A nanobody against an SsgA family regulator

The target is an SsgA family sporulation/cell division regulator from Actinomycetes.

Target sequence: MQLRLVLGDDRAVAVPATLSYSRDLPYAVTATFHTADGDIAWVFGRDLLCAGVETPSGDGDVAVWPSVVDGHEVICLSLSSPTGSALLEAEVAAVEEFLDLAYTAVPAGTEGEHLDLDAELAALLSDDPSPQP

Starting nanobody, numbered sequentially along the chain: QVQLVESGGGLVQAGGSLRLSCAASGFTFDPLLMAWYRQAPGKEREWVAAIDLVRGSAKYADSVKGRFTISRDNAKNTVYLQMNSLKPEDTAVYYCYVVSGRTYWGQGTQVTVSA

Here is the predicted structure of the unmutated complex.
């Protein structure tokens, strides 16, 4: 789905970014930004994104909350690293559809059936305040 | 160093009012969102209200709509929660929450509403 980068003063631009979900990382989602210098990935909790649709949610370097822009509901995503931060927005319907597909693929409470412990630990270390490049 | 200082808690009779404040300082990035959460004894922490500091919009939990108002000062470093028509079920520790690059939690201020 398409994300929009907020530039301040209520301006936003479409960015080359994708959200993805894999059964191999059942507790996580990945936001990938496609830059001229290559892809930059952020891994964070699937349940964090889901909670953020309804109420502000997040600990550490990733936060998700619902907001309104020009009378339209959006989902805001804040990402930070030692070198900077970004505020992104997505349409609520697109986030809801993504989450519906992800929870259909791996229902809540069944995540352990798909768990690769080494891979999940590596991905989830960025859920902490220290994101990985 | 980031600091969040909550104040304004206390004991109040049902039907009364309190105004909480959260003063935030020491951020590297401008704050994007400030919110209030609360936690009653034996219960999970729950969201109460938030203000989007970029867009200026406020949102409220259904249980407090019409009674609570979230606002900010012009410098966007202090957020207030005006709590009117307080009920005993509003009794909780109230926590300030800030998104400013990273997320930050205050230490909390106790609000007690007696019947």
């Amino acid at each position: 789905m398409q994300l929009r980068l907020v530039l301040g003063d209520d301006r936003a631009v479409a960015v080359p970014a994708t959200l993805s979900y894999s059964r191999d990382l059942p507790y996580a989602v990945t936001a990938t930004f496609h830059t001229a210098d290559g892809d930059i990935a952020w891994v964070f909790g699937r349940d964090l994104l889901c909670a953020g649709v309804e109420t502000p949610s997040g600990d550490g370097d990733v936060a998700v909350w619902p907001s309104v822009v020009d009378g339209h509901e959006v989902i805001c995503l804040s990402l930070s690293s030692p070198t900077g931060s970004a505020l992104l927005e997505a349409e609520v319907a697109a986030v809801e559809e993504f989450l519906d597909l992800a929870y259909t693929a791996v229902p809540a409470g069944t995540e352990g059936e798909h768990l690769d412990l080494d891979a999940e630990l590596a991905a989830l270390l960025s859920d902490d305040p220290s994101p990985q490049p | 160093q980031v600091q969040l200082v909550e104040s304004g808690g206390g004991l109040v009779q049902a039907g009364g009012s309190l105004r909480l404040s959260c003063a935030a300082s020491g951020f590297t990035f401008d704050p994007l969102l400030m919110a209030w959460y609360r936690q009653a004894p034996g219960k999970e922490r729950e969201w109460v209200a938030a203000i989007d500091l970029v867009r200026g919009s406020a949102k409220y939990a259904d249980s407090v709509k019409g009674r609570f108002t979230i606002s900010r000062d012009n410098a966007k470093n202090t957020v207030y929660l005006q709590m009117n028509s307080l009920k005993p079920e509003d009794t909780a520790v109230y926590y300030c929450y800030v998104v400013s690059g990273r997320t930050y939690w205050g230490q909390g201020t106790q609000v007690t509403v007696s019947a």

All structures and binding outcomes here are computed predictions, and none has been measured in an assay.

1. After F29→M/Y97→D/G101→S, the binder is predicted to hold the target far more loosely than the baseline, our starting design. No reliable pose emerges. In the baseline, binder F29 rests on target S85, Y97 hydrogen-bonds to the target's G58 backbone, and G101 skims the surface near target G60 and S80. Lost aromatic rings, a new charge or crowding could each be responsible.

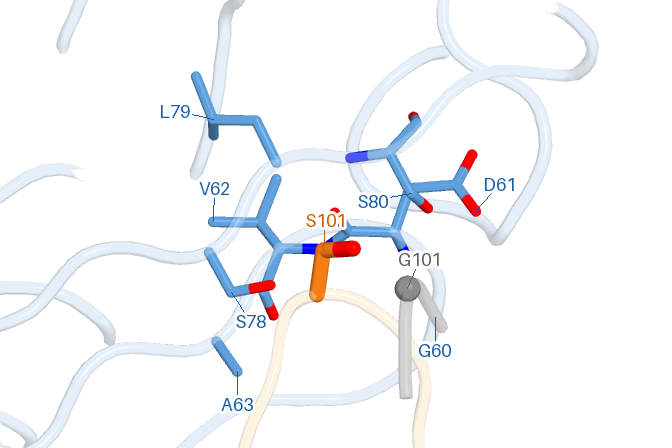
G101→S overlaid on the baseline pose near target G60, D61, S78 and S80, with the old residue gray, the new one orange and target residues blue. Here and below, any dashes link polar atoms that lie close in one sampled model; only those that persist from model to model count as bonds in the text.

2. The sequence containing S57→R is predicted to bind more loosely, and its placement is uncertain. The binder's CDR2 serine hydrogen-bonds to target S67, and a long, charged arginine probably cannot reproduce that short-range contact.

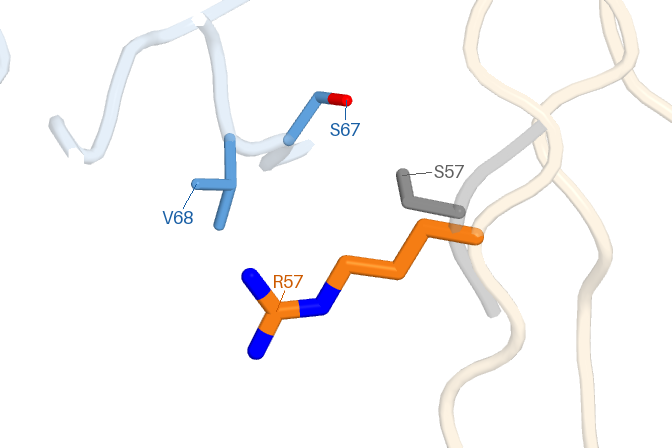
S57→R beside target S67 and V68.

3. In the Y97→G variant, the binder's predicted hold is far weaker, with no dependable pose. Glycine removes both the ring and its hydroxyl's bond to the target's G58 backbone. This CDR3 side chain evidently matters, though the trial cannot say which part of it does.

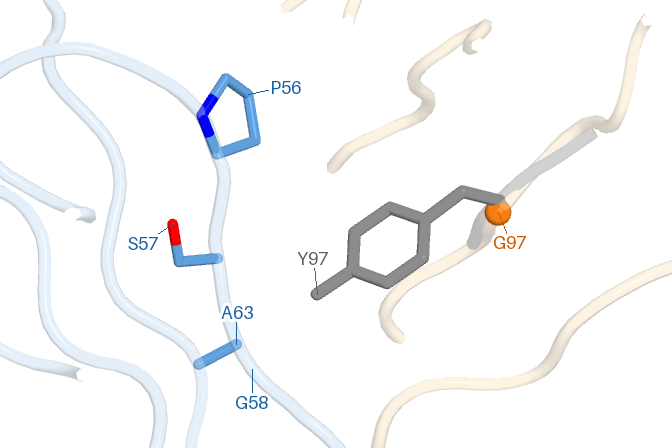
Y97→G overlaid on the baseline pose near target P56, S57, G58 and A63.

4. After A58→T/Y97→F/R102→Q, the binder is expected to hold on more tightly, and this becomes the baseline. Binder F97 gives up the hydrogen bond and lies against target P56 and S57, suggesting that the ring matters more than the hydroxyl. Q102 trades a salt bridge with target D61 for packing against G60 and D61. Binder position 58 makes no lasting contact either way. Nearby, binder T103 shifts from target D59 to G58 and loses a hydrogen bond to the G60 backbone. No single mutation can take the credit.

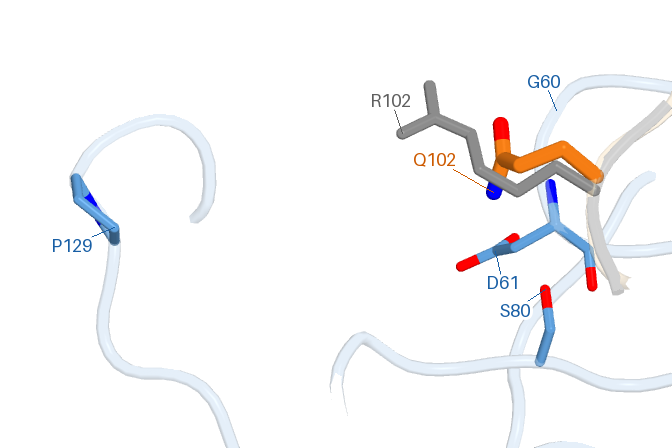
R102→Q with target G60, D61 and S80.

5. The sequence containing L33→R is predicted to bind far more loosely and finds no convincing pose. Leucine in CDR1 sits against target P56 and W65, both largely nonpolar rings. Burying a charge against them is probably costly.

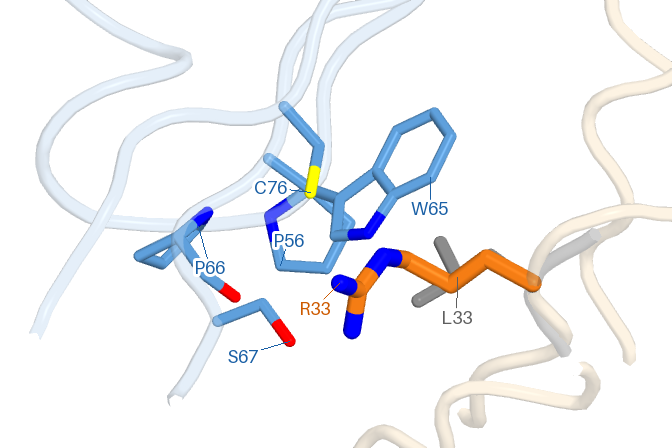
L33→R overlaid on the baseline pose near target P56, W65 and P66.

6. In the T103→S variant, the modelled hold is stronger, and the mutation is kept. Serine still touches target G58, but the backbone-to-backbone hydrogen bond with target G60 disappears, as does binder Q102's packing on target D61. Dropping a methyl may ease the fit of CDR3, but the contacts themselves do not explain the gain.

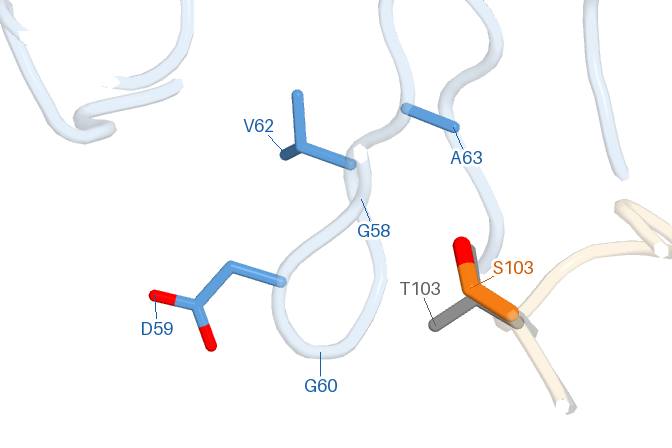
T103→S beside target G58, D59 and G60.

7. After R55→I, the binder is predicted to grip far more loosely than the baseline, without a reliable pose. The CDR2 arginine forms salt bridges with target D10 and E89 while lying against V69. Isoleucine could offer nonpolar contact, but has neither the reach nor the charge to pair with the acids.

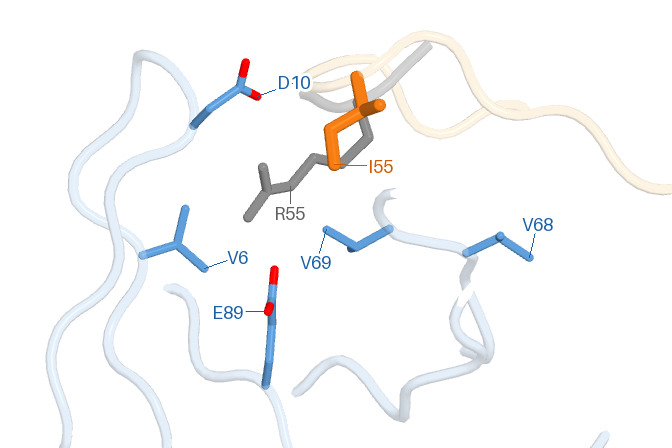
R55→I overlaid on the baseline pose near target D10, V69 and E89.

8. The sequence containing K59→L is expected to bind about as tightly, and the baseline keeps lysine. Leucine rests on target P66 as lysine does, although binder S57 loses its hydrogen bond to target S67. The P66 contact seems to need only an aliphatic stretch of side chain.

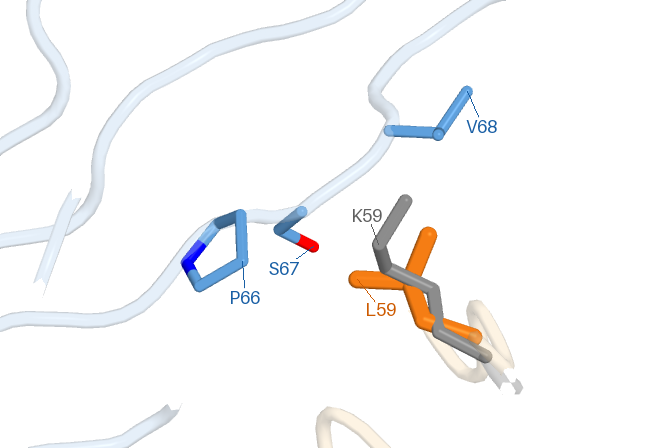
K59→L next to target P66, S67 and V68.

9. In the R55→G/G56→D/Q102→R variant, the computed hold is far weaker. Binder G55 only grazes target S67 and V68, leaving D10 and E89 without their salt bridges, and D56 finds no steady partner. R102 restores a salt bridge to target D61, and a few contacts appear elsewhere, including binder D52 with target W65. However, binder S57, K59 and G101 lose their contacts with target S67, P66 and S80, respectively. Given trial 7, the missing R55 is the likeliest cause, though it is not isolated here.

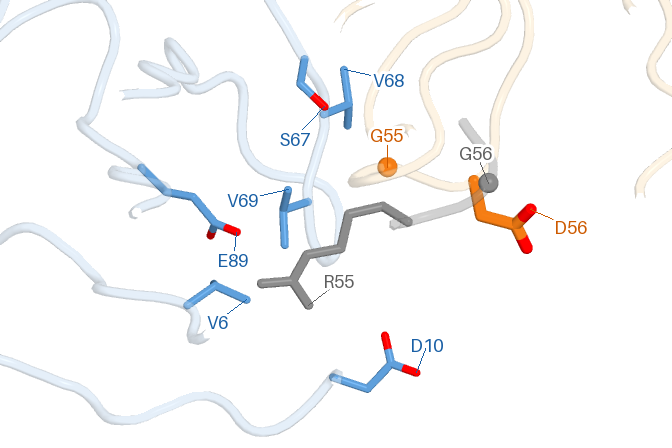
R55→G and G56→D near target D10, S67, V68, V69 and E89.

10. After L32→F, the binder is predicted to hold on more loosely than the baseline. The CDR1 phenylalanine keeps leucine's contacts with target W65 and L87 and adds S78 and A86, while binder Q102 comes off target G60. Touching more residues need not mean fitting better, and the larger ring may nudge CDR3 out of place.

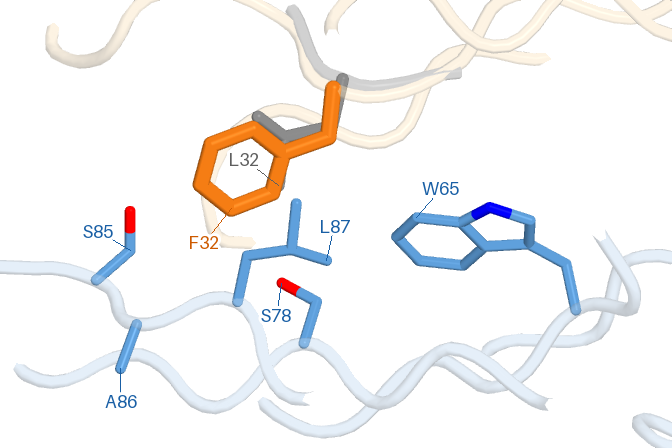
L32→F among target W65, S78, A86 and L87.

11. The sequence containing K59→R is predicted to bind more tightly and becomes the baseline. Arginine lies on target P66 just as lysine does. Its flat guanidinium on a flexible stem may cover that surface better, but no new contact accounts for the improvement.

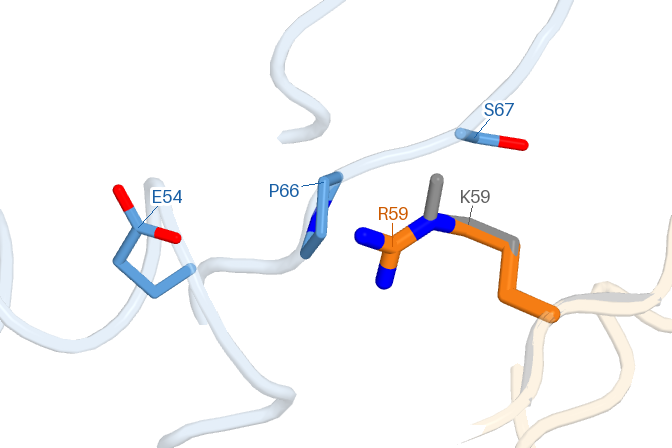
K59→R near target E54, P66 and S67.

12. In the V99→A variant, the modelled hold is far weaker. The CDR3 valine touches both A63 and W65 of the target, whereas alanine reaches only W65. A new hydrogen bond from the binder's G101 backbone to target S78 does not compensate. Removing two methyls probably leaves a gap in the nonpolar centre of the interface.

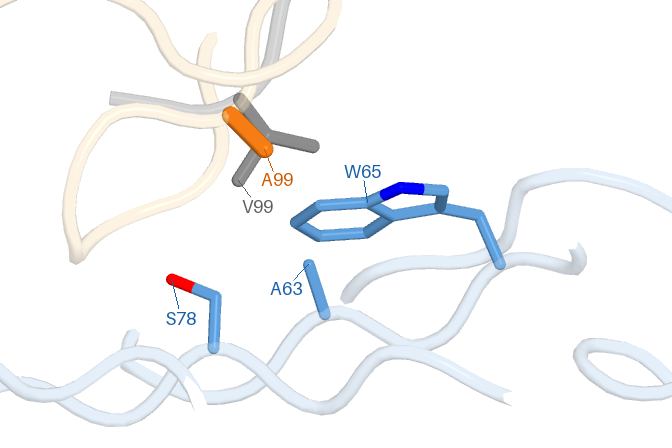
V99→A with target A63, W65 and S78.

13. After F29→S, the binder is expected to hold on more loosely than the baseline. The CDR1 ring lies across target G84 and S85, small residues that let a flat side chain approach the backbone. Serine makes no lasting contact, and binder S103 also leaves target G58. The lost ring coverage is the likely reason.

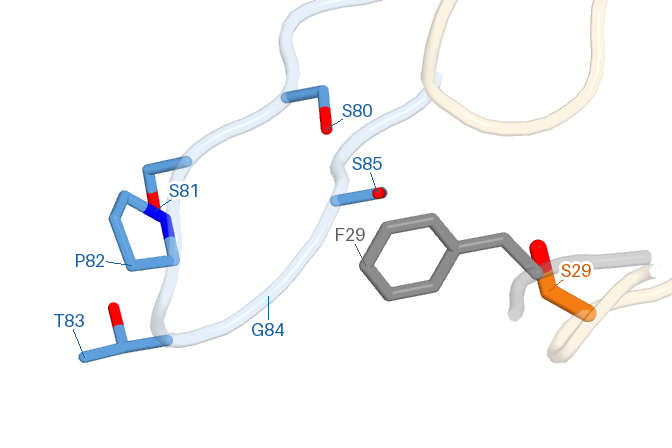
F29→S beside target T83, G84 and S85.

14. The sequence containing D52→P is predicted to bind more tightly, and the mutation is carried forward. Proline only brushes target S67, so the aspartate's hydrogen bond to it is gone. Binder S57 also loses its bond to S67, and S103 is off target G58. In exchange, binder V54 meets target G8 and R55 meets D9, although R55 also comes near the positive charge of target R4. Proline may favor a CDR2 shape that seats the loop tip better, or spare the cost of burying an acid.

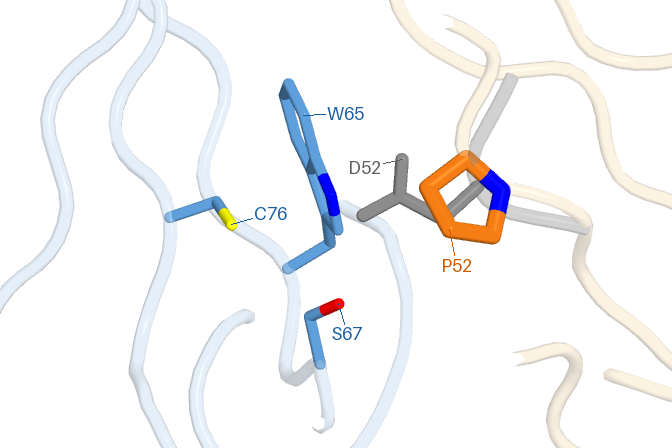
D52→P near target W65, S67 and C76.

15. In the R55→G variant, the predicted hold is far weaker, and no trustworthy pose remains. The baseline arginine now packs against target V6, D9 and V69 and pairs with E89. Glycine relieves any repulsion from target R4 but gives up all of this. Made alone, the mutation supports our reading of trial 9.

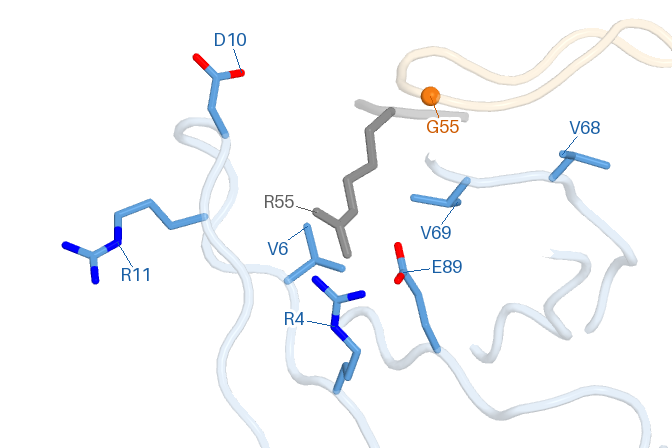
R55→G near target R4, V6, V69 and E89.

16. After R59→Y, the binder is predicted to hold on far more loosely than the baseline, with no settled pose. Arginine lies along target P66 and S67. Since lysine and leucine are also tolerated here, tyrosine's rigid bulk is a likelier problem than the lost charge.

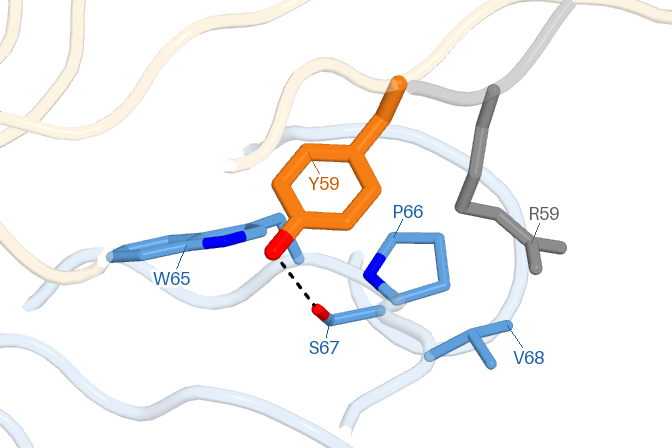
R59→Y beside target W65, P66 and S67.

17. The sequence containing R55→V is predicted to bind far more loosely, again without a reliable pose. Valine might seem suited to target V6 and V69, but it is short and cannot replace the salt bridge to E89. As with isoleucine, nonpolar character alone appears insufficient.

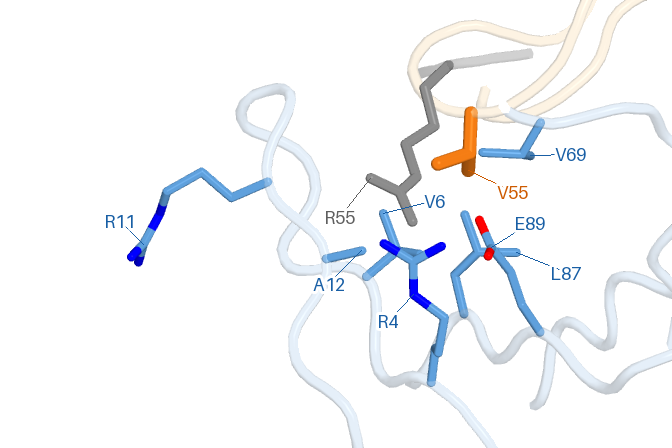
R55→V near target R4, V6, V69 and E89.

The best design overall is the one from trial 14, carrying D52→P/A58→T/K59→R/Y97→F/R102→Q/T103→S. It is predicted to bind far more tightly than the starting nanobody, and its interface is modelled with confidence.

Final sequence: QVQLVESGGGLVQAGGSLRLSCAASGFTFDPLLMAWYRQAPGKEREWVAAIPLVRGSTRYADSVKGRFTISRDNAKNTVYLQMNSLKPEDTAVYYCFVVSGQSYWGQGTQVTVSA

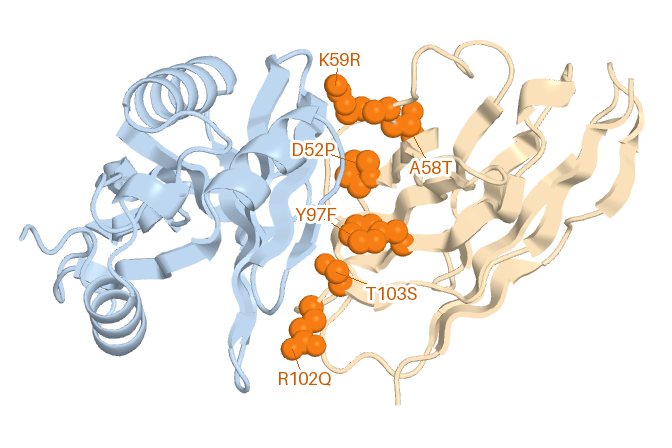
The final complex, with the target pale blue, the binder pale orange and side chains that differ from the start as orange spheres.

The predictions favor a binder that covers the target's P56, A63, W65 and L87 with closely fitted nonpolar side chains. That means leucines at binder positions 32 and 33, valine at 99 and an aromatic ring at 97, which needs no hydroxyl. Binder F29 adds a second ring over target T83 to S85. Framework Y37 and W47 also engage target P56, though neither is varied here.

In the binder's CDR2, they favor arginine at 55, long enough to lie across target V6 and V69 and pair with E89. They also favor proline at 52, a small serine at 57, whose backbone bonds to target V68 in the final model, and arginine at 59 along target P66 and S67. In CDR3, serine is preferred to threonine at 103. G101 and Q102 hydrogen-bond to target S80 and D61, but their individual worth is not established.

The predictions argue against replacing binder R55 with a short or nonpolar residue, putting a charge at 33, or shrinking 29, 97 or 99. They likewise disfavor a larger ring at 32 or 59 and arginine at 57. Every predicted gain comes with fewer or unchanged polar contacts at the mutated positions, which suggests that this surface rewards fit more than added hydrogen bonds.